Mutating a minibinder against a Pseudomonas DUF3077 domain-containing protein

Target sequence: MKKPIPDPPCIRNTSHYYLINPDLNPADALTHTLELMSGIKTTLDEYICANAGEPGVPMLVNTVHQVQMVQALTSFVLQRDEQAP

Starting binder sequence: SSSSSSLSIRRLARAILAFSEAFEVFIRYILNGERYGRGGGVSLETVREAVERHRRDVAELEDEEGLSDEAERQEELLDALEEVLDALS

The predicted pose of the binder on its target:
């Protein structure tokens, strides 16, 4: 069988780190989204406490990855809802 | 389409997606030191406008859709982000 898949060129931009499991249901996707948003909030709280620049920049770098996961999950929710059963 | 809980999930996801786009640009602005001058790049004022829009979207969902715990968590994040924005201003 030769489907491997050389990958199709990425269906989206080629720089995404994350693909969403197509079997995930939208309610679970939203739950994971909210967990990531809570982590972002915690990171902002820690940045505020360390506001003299001490660990702030690396903490904010981590939020970029979390935001990208949030974007993937919310896009998944919206796409699946448009395909309503 | 399906049920009102599915509609509420979709509305919250859309609000979070829109906010996350402005937030990502803001974080990259901080990390790279980039500035958008005029003409529609991202600025701290643009991020504040996105915060206010998200706060309104979330408040509407809290009142009408029964997503009060989810809405409260979003408002806490927005409060923390505003504190960061104030520190940068």
């Amino acid at each position: 069988m030769k489907k491997p898949i050389p990958d199709p060129p990425c269906i989206r931009n080629t720089s995404h780190y994350y693909l969403i499991n197509p079997d995930l249901n939208p309610a679970d996707a939203l739950t994971h989204t909210l967990e990531l948003m809570s982590g972002i909030k915690t990171t902002l709280d820690e940045y505020i406490c360390a506001n003299a620049g001490e660990p702030g920049v690396p903490m904010l770098v981590n939020t970029v990855h979390q935001v990208q996961m949030v974007q993937a999950l919310t896009s998944f929710v919206l796409q699946r809802d448009e395909q309503a059963p | 389409s399906s049920s009102s809980s599915s509609l509420s999930i979709r509305r919250l996801a859309r609000a979070i997606l829109a906010f996350s786009e402005a937030f990502e640009v803001f974080i990259r602005y901080i990390l790279n030191g980039e500035r958008y001058g005029r003409g529609g790049g991202v600025s701290l004022e643009t991020v504040r406008e996105a915060v206010e829009r998200h706060r309104r979207d979330v408040a509407e969902l809290e009142d009408e859709e029964g997503l009060s715990d989810e809405a409260e968590r979003q408002e806490e994040l927005l409060d923390a982000l505003e504190e960061v924005l104030d520190a940068l201003s």

The site was largely helical, with hydrophobic target residues such as Leu30, Met37, Leu44 and Leu78 alongside polar ones such as Lys41, Asp45 and Gln71. The 89-residue binder met it with helices 1 and 3. All structures and binding outcomes here were computed, and none was measured. Each round mutated the best binder so far, called the parent.

Round 1 changed serine 43 to aspartate, alanine 80 to serine and alanine 87 to histidine. In predicted binding, a large advantage went to the variant, which became the parent. On helix 3, Ser80 kept alanine's contact with target Leu44 and added a hydrogen bond to Asp45. His87 reached target Ile48 and hydrogen-bonded to Asn51, where alanine had made no lasting contact. Loop position 43 stayed off the target, so the helix mutations seemed the likelier contributors, although none was tested alone.

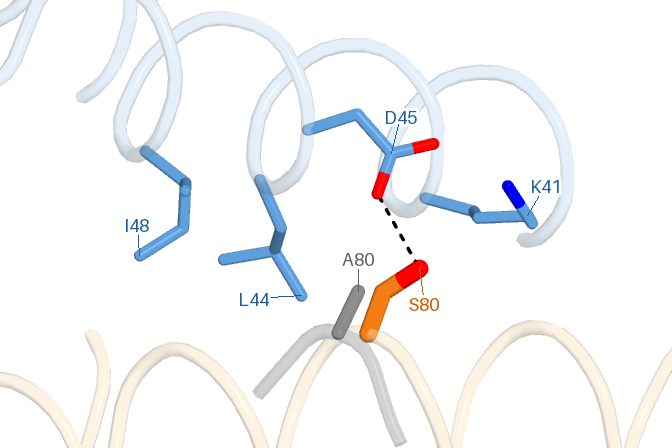
Alanine 80 to serine, with the old side chain gray, the new one orange, and target Lys41, Leu44, Asp45 and Ile48 blue. Dashes in these pictures mark polar contacts in a single prediction; the discussion ignores those that don't recur across predictions.

Round 2 changed serine 20 and isoleucine 30, both on helix 1, to valine. The variant roughly tied on predicted affinity, and the parent stayed. Val20 traded a hydrogen bond to target Gln71 for added packing against Ile11 and Val67, while Val30 kept target Leu60 but lost Tyr47. The binder shifted and its Ile9 lost contacts, so gains and losses may have cancelled.

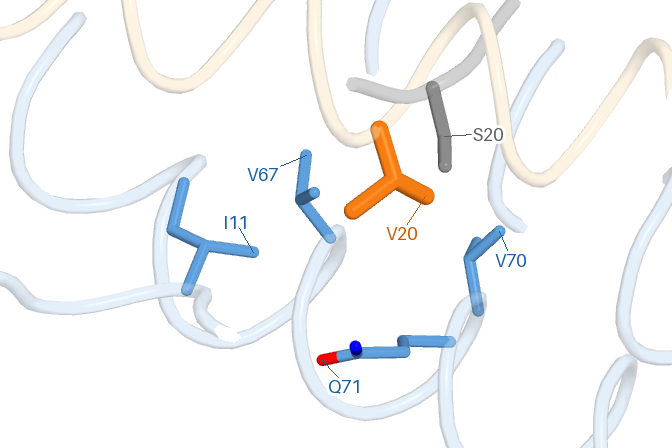
Serine 20 to valine, with target Ile11, Val67 and Gln71.

Round 3 changed arginine 10 to asparagine and leucine 77 to tryptophan. This pushed predicted binding sharply downward. On helix 1, Arg10 had formed salt bridges with target Asp81 and Glu82; neutral asparagine replaced them with a hydrogen bond to Asp81. On helix 3, Trp77 still met target Met37 and Lys41, but its bulk may have displaced binder Phe19, which lost Met37.

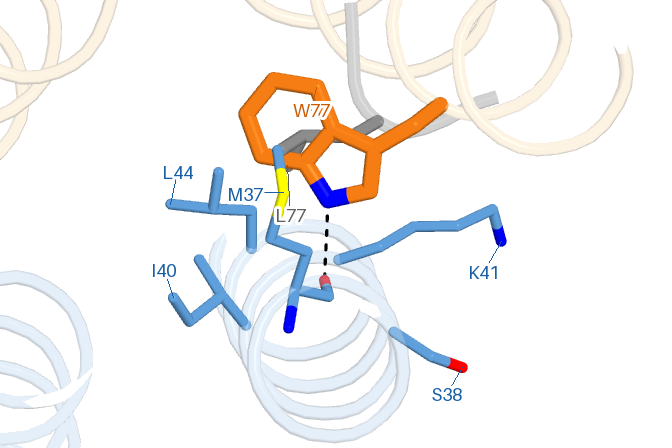
Leucine 77 to tryptophan, with target Met37 and Lys41.

Round 4 changed leucine 77 to asparagine and glutamate 83 to alanine. Predicted affinity came out far behind the parent's, and the variant could not be placed reliably. Removing Glu83 should have eased repulsion from target Asp45, so the likelier cost was putting a polar amide where leucine had rested against target Met37 and Lys41.

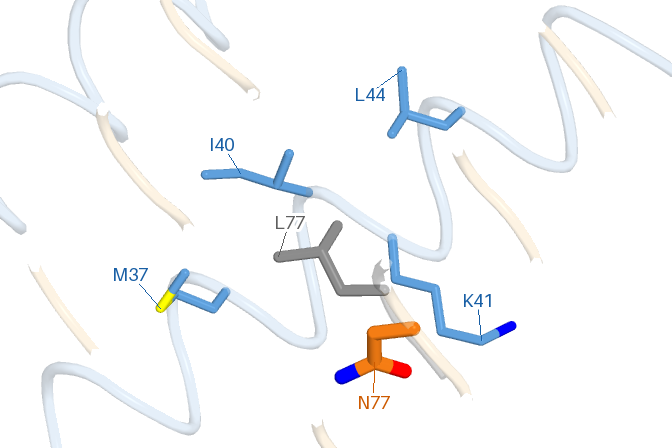
Leucine 77 to asparagine, overlaid on the parent's pose beside target Met37 and Lys41.

Round 5 changed arginine 14 to alanine, glutamine 74 to methionine and leucine 77 to tryptophan. The variant was expected to bind far more weakly, and its position was uncertain. In the parent, Arg14 lay against target Leu78, while Gln74 and Leu77 shared target Met37. Lost packing and crowding by tryptophan were both plausible causes.

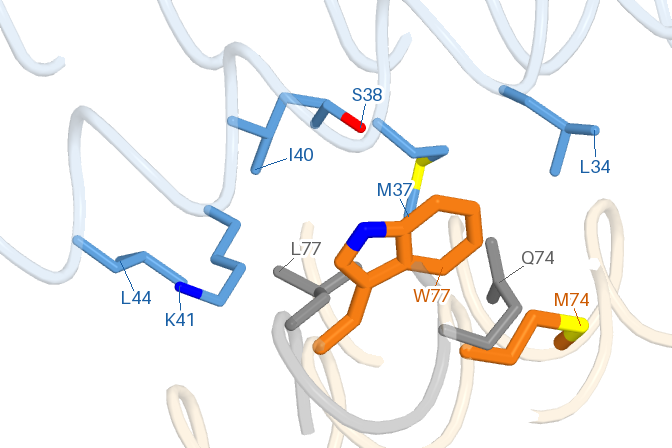
Leucine 77 to tryptophan and glutamine 74 to methionine, with target Leu34, Met37 and Lys41.

Round 6 changed phenylalanine 19 to leucine, isoleucine 27 to valine and leucine 88 to lysine. Modeling suggested a large loss of affinity and gave no dependable complex. Phe19 and Ile27 had contacted target Met37 and Thr63, respectively, whereas Leu88 only grazed target Tyr47. The smaller helix 1 side chains may have left gaps.

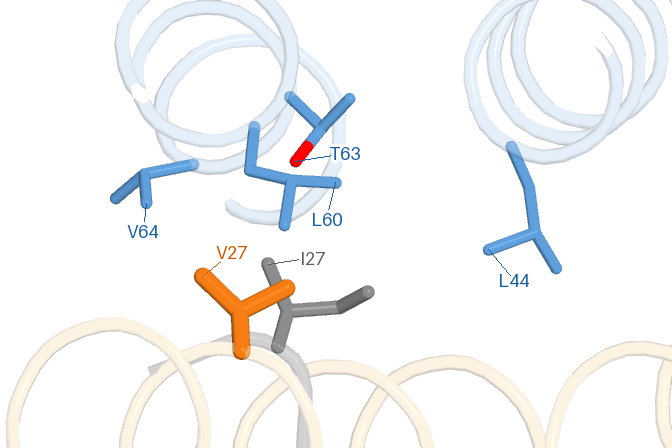
Isoleucine 27 to valine, with target Leu60, Thr63 and Val64.

Round 7 changed isoleucine 30 to leucine, serine 80 to glutamate and glutamate 83 to tyrosine. The predicted advantage lay heavily with the parent. Leu30 preserved contacts with target Tyr47 and Leu60, and Tyr83 gained target Ile48. Glu80 formed a salt bridge with target Lys41 but brought negative charge close to Asp45, serine's former hydrogen-bond partner. That repulsion, with contacts lost elsewhere, may have outweighed the gains.

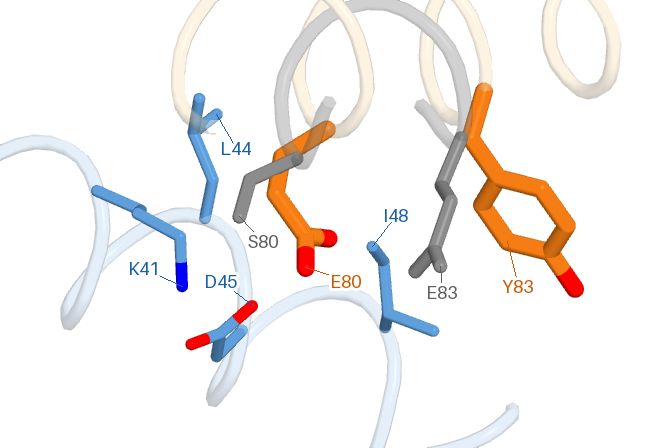
Serine 80 to glutamate and glutamate 83 to tyrosine, with target Lys41, Asp45 and Ile48.

Round 8 changed isoleucine 16 to glycine, leucine 17 to serine and glutamate 24 to aspartate. The variant lost heavily on predicted affinity and had no reliable placement. Ile16 had nestled among target Thr33, Met37 and Thr74, Leu17 had touched target Gln71, and Glu24 had hydrogen-bonded to target Gln68 and Gln71. Shortening all three probably weakened these contacts, and glycine may also have destabilized helix 1.

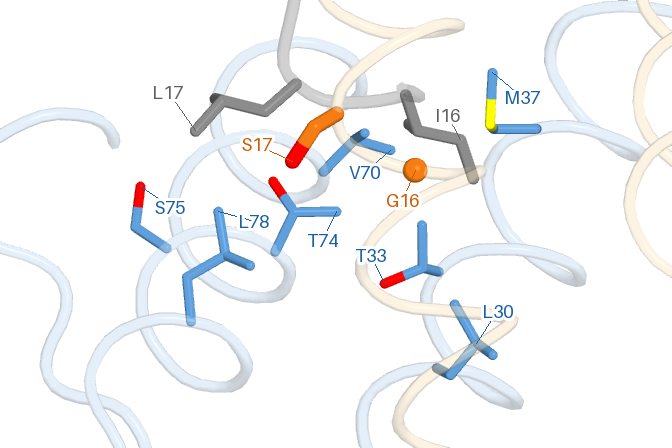
Isoleucine 16 to glycine and leucine 17 to serine, overlaid on the parent's pose near target Thr33, Met37 and Thr74.

Round 9 changed phenylalanine 19 to methionine and valine 25 to alanine. Predicted binding fell steeply, leaving the bound arrangement unclear. Flexible methionine may have been a poor substitute for a rigid ring against target Met37. Val25 had no persistent target contact, though an effect on the binder's fold remained possible.

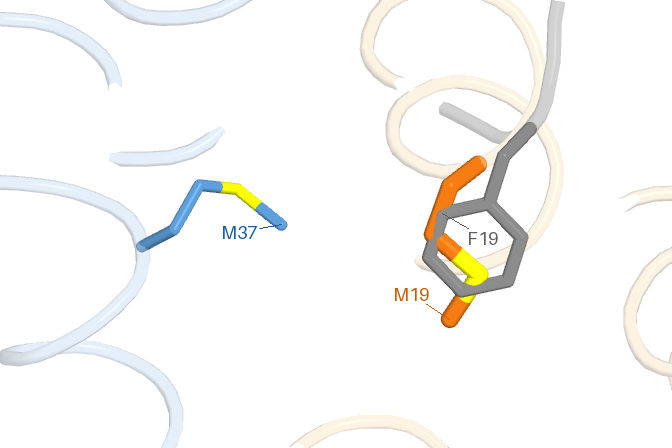
Phenylalanine 19 to methionine, with target Met37.

Round 10 changed alanine 13 to lysine, arginine 28 to tyrosine and glutamate 76 to aspartate. Computed affinity came out far behind the parent's. Ala13 had fitted against target Thr74, Val77 and Leu78. Lysine gained a salt bridge to target Asp81, but binder Ile9 lost its packing, suggesting that the longer side chain pried that end of helix 1 away. Tyr28 gave up target Val64 and only brushed Gln68, while Asp76 retained target Lys41.

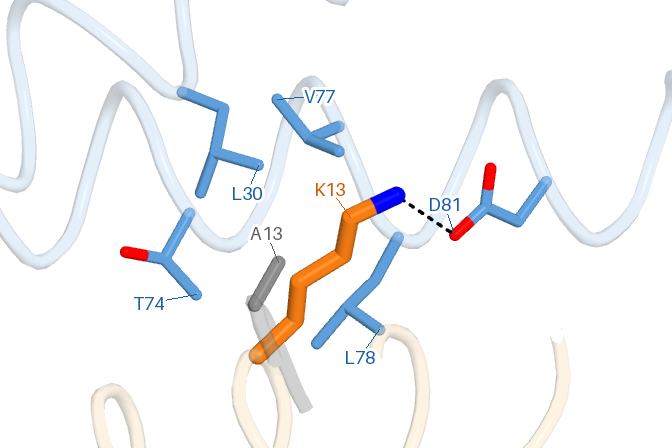
Alanine 13 to lysine, with target Leu30, Val77, Leu78 and Asp81.

Round 11 changed glutamate 21 to phenylalanine and leucine 31 to isoleucine, both on helix 1. The variant was expected to bind more tightly and became the parent. Phe21 lay against target Gln71, which glutamate had scarcely reached, and Ile31 kept leucine's contacts with target Leu60 and Val61. The ring's broad surface may have helped, but so might isoleucine's different shape.

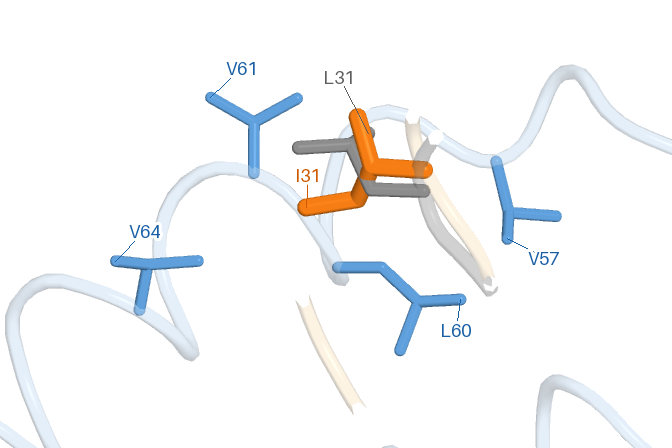
Leucine 31 to isoleucine, with target Leu60 and Val61.

Round 12 changed isoleucine 9 to threonine and leucine 17 to histidine. Modeling suggested much lower affinity than the new parent's, with no trustworthy complex. Ile9 had covered target Pro26, Ala27 and Leu30, and Leu17 had leaned on target Gln71. The more polar replacements probably packed less well.

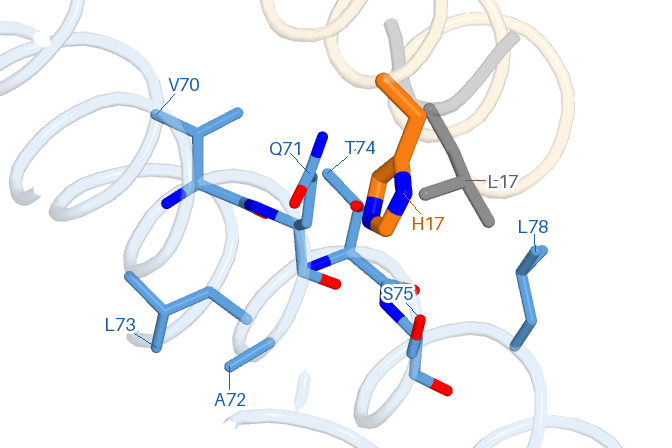
Leucine 17 to histidine, overlaid on the parent's pose near target Gln71 and Thr74.

Round 13 changed isoleucine 30 to valine, valine 47 to alanine and glutamine 74 to valine. The parent held a large advantage in predicted binding. Val30 again lost target Tyr47, Val74 kept target Met37, and binder position 47, on helix 2, stayed off the interface. Because Val30 had also appeared in the round 2 tie, these contacts did not readily explain the drop.

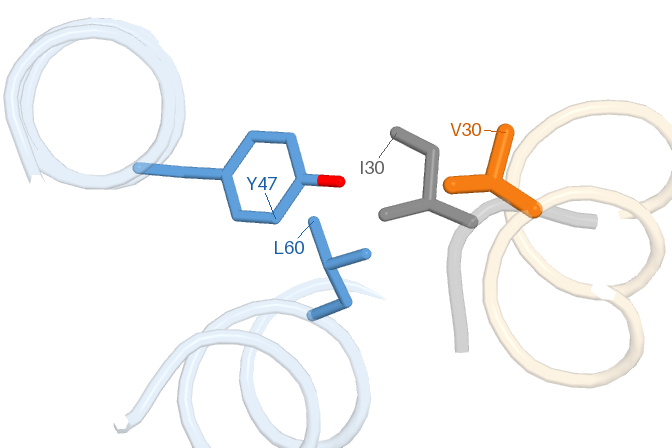
Isoleucine 30 to valine, with target Tyr47 and Leu60.

Round 14 changed glutamate 34 to isoleucine, alanine 50 to arginine and valine 84 to alanine. The variant lost by a wide margin on predicted affinity, and its placement was doubtful. Binder Glu34 had only skimmed target Tyr47 and a nearby loop, and Ala50 on helix 2 had no steady contact. Val84 had engaged target Leu44, Tyr47 and Ile48, making its truncation a plausible cause.

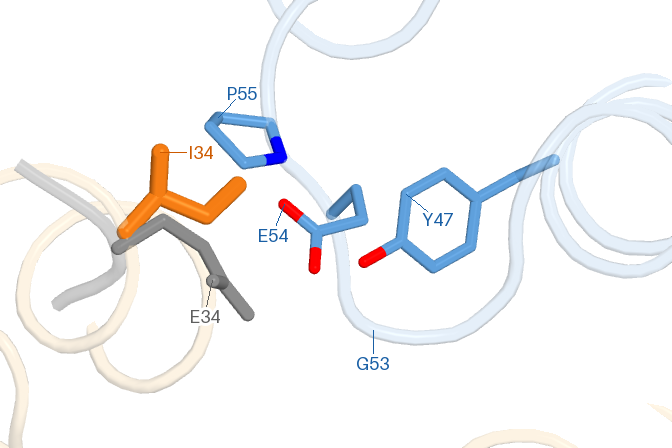
Glutamate 34 to isoleucine, overlaid on the parent's pose near target Tyr47, Gly53, Glu54 and Pro55.

Round 15 changed leucine 17 to histidine and alanine 50 to arginine. The pair drove predicted binding far downward and yielded no convincing complex. Only Leu17 had steadily touched the target, at Gln71, although arginine might have disturbed the binder itself.

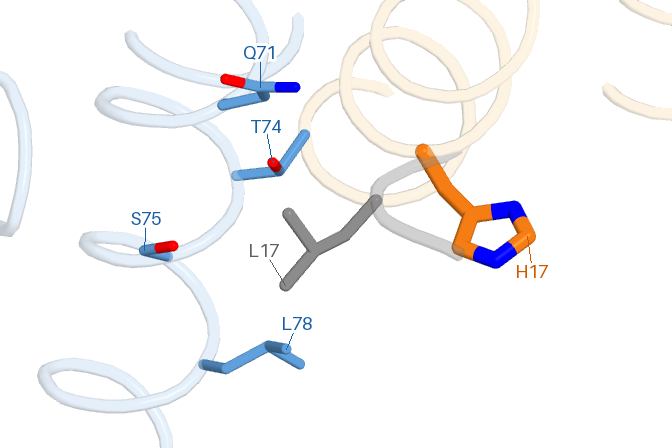
Leucine 17 to histidine, superimposed on the parent's pose with target Gln71, Ser75 and Leu78.

Round 16 changed leucine 17 to histidine and glutamine 74 to valine. Predicted affinity came out far behind, again without a clear arrangement. The original residues had met target Gln71 and Met37, respectively. Histidine's recurrence in poor variants suggested a bad fit, but each of its companions had also been a possible cause.

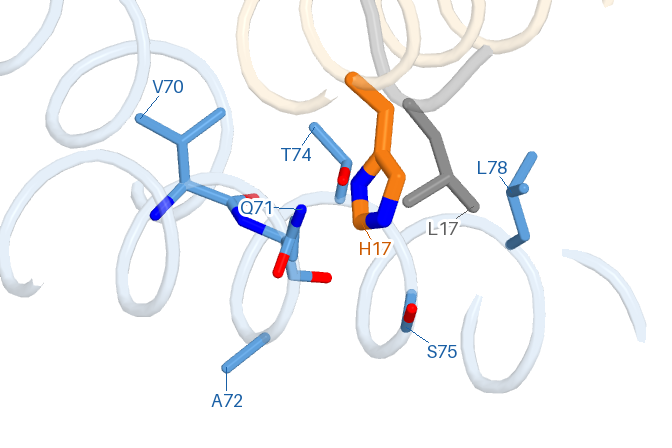
Leucine 17 to histidine, laid onto the parent's pose beside target Val70, Gln71 and Thr74.

Round 17 changed glutamate 24 to glutamine, arginine 73 to isoleucine and leucine 81 to valine. The variant was expected to bind far more weakly and could not be positioned with confidence. Isoleucine could not preserve Arg73's salt bridge from helix 3 to target Glu35, and glutamine may have altered the hydrogen bonds to target Gln68 and Gln71. Binder Leu81 had made only glancing contact with target Leu44.

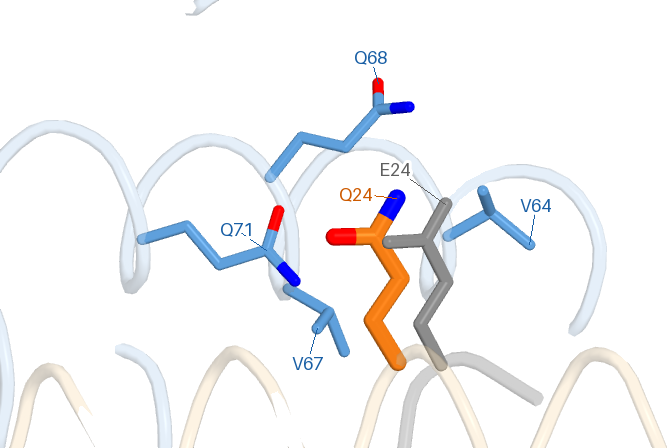
Glutamate 24 to glutamine, overlaid on the parent's pose near target Gln68 and Gln71.

The best design came from round 11 and carried Phe21, Ile31, Asp43, Ser80 and His87. It had a confidently modeled interface and was predicted to bind far better than the starting binder.

Final sequence: SSSSSSLSIRRLARAILAFSFAFEVFIRYIINGERYGRGGGVDLETVREAVERHRRDVAELEDEEGLSDEAERQEELLDSLEEVLDHLS

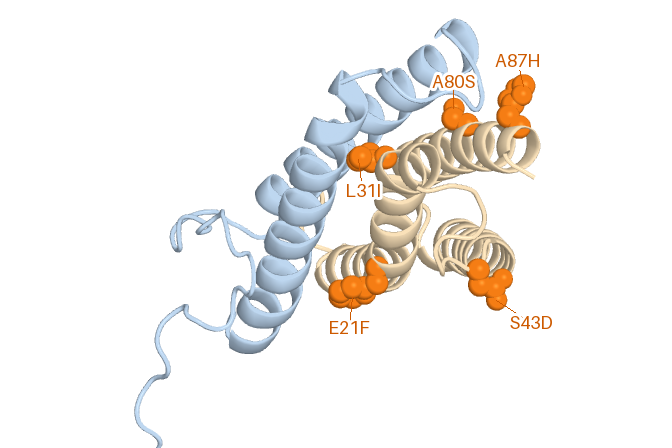
The final complex, with the target pale blue, the binder pale orange and the mutated side chains as orange spheres.

On binder helix 1, the predictions favored hydrophobic side chains at Ile9, Ile16, Leu17, Phe19 and Ile27, with a small residue at Ala13. They also favored Arg10 near target Glu82, Glu24 facing target Gln68 and Gln71, and Phe21 together with Ile31. On helix 3, they favored aliphatic Leu77 and Val84, positive Arg73 opposite target Glu35, a small hydrogen-bond donor at position 80 beside target Asp45, and histidine at position 87 reaching target Ile48.

The predictions generally disfavored shrinking the central hydrophobic residues or making them polar, adding bulk at binder positions 13 or 77, and placing negative charge at position 80. A new salt bridge did not guarantee improvement. Since every round combined mutations, each of these single-position preferences remained an inference.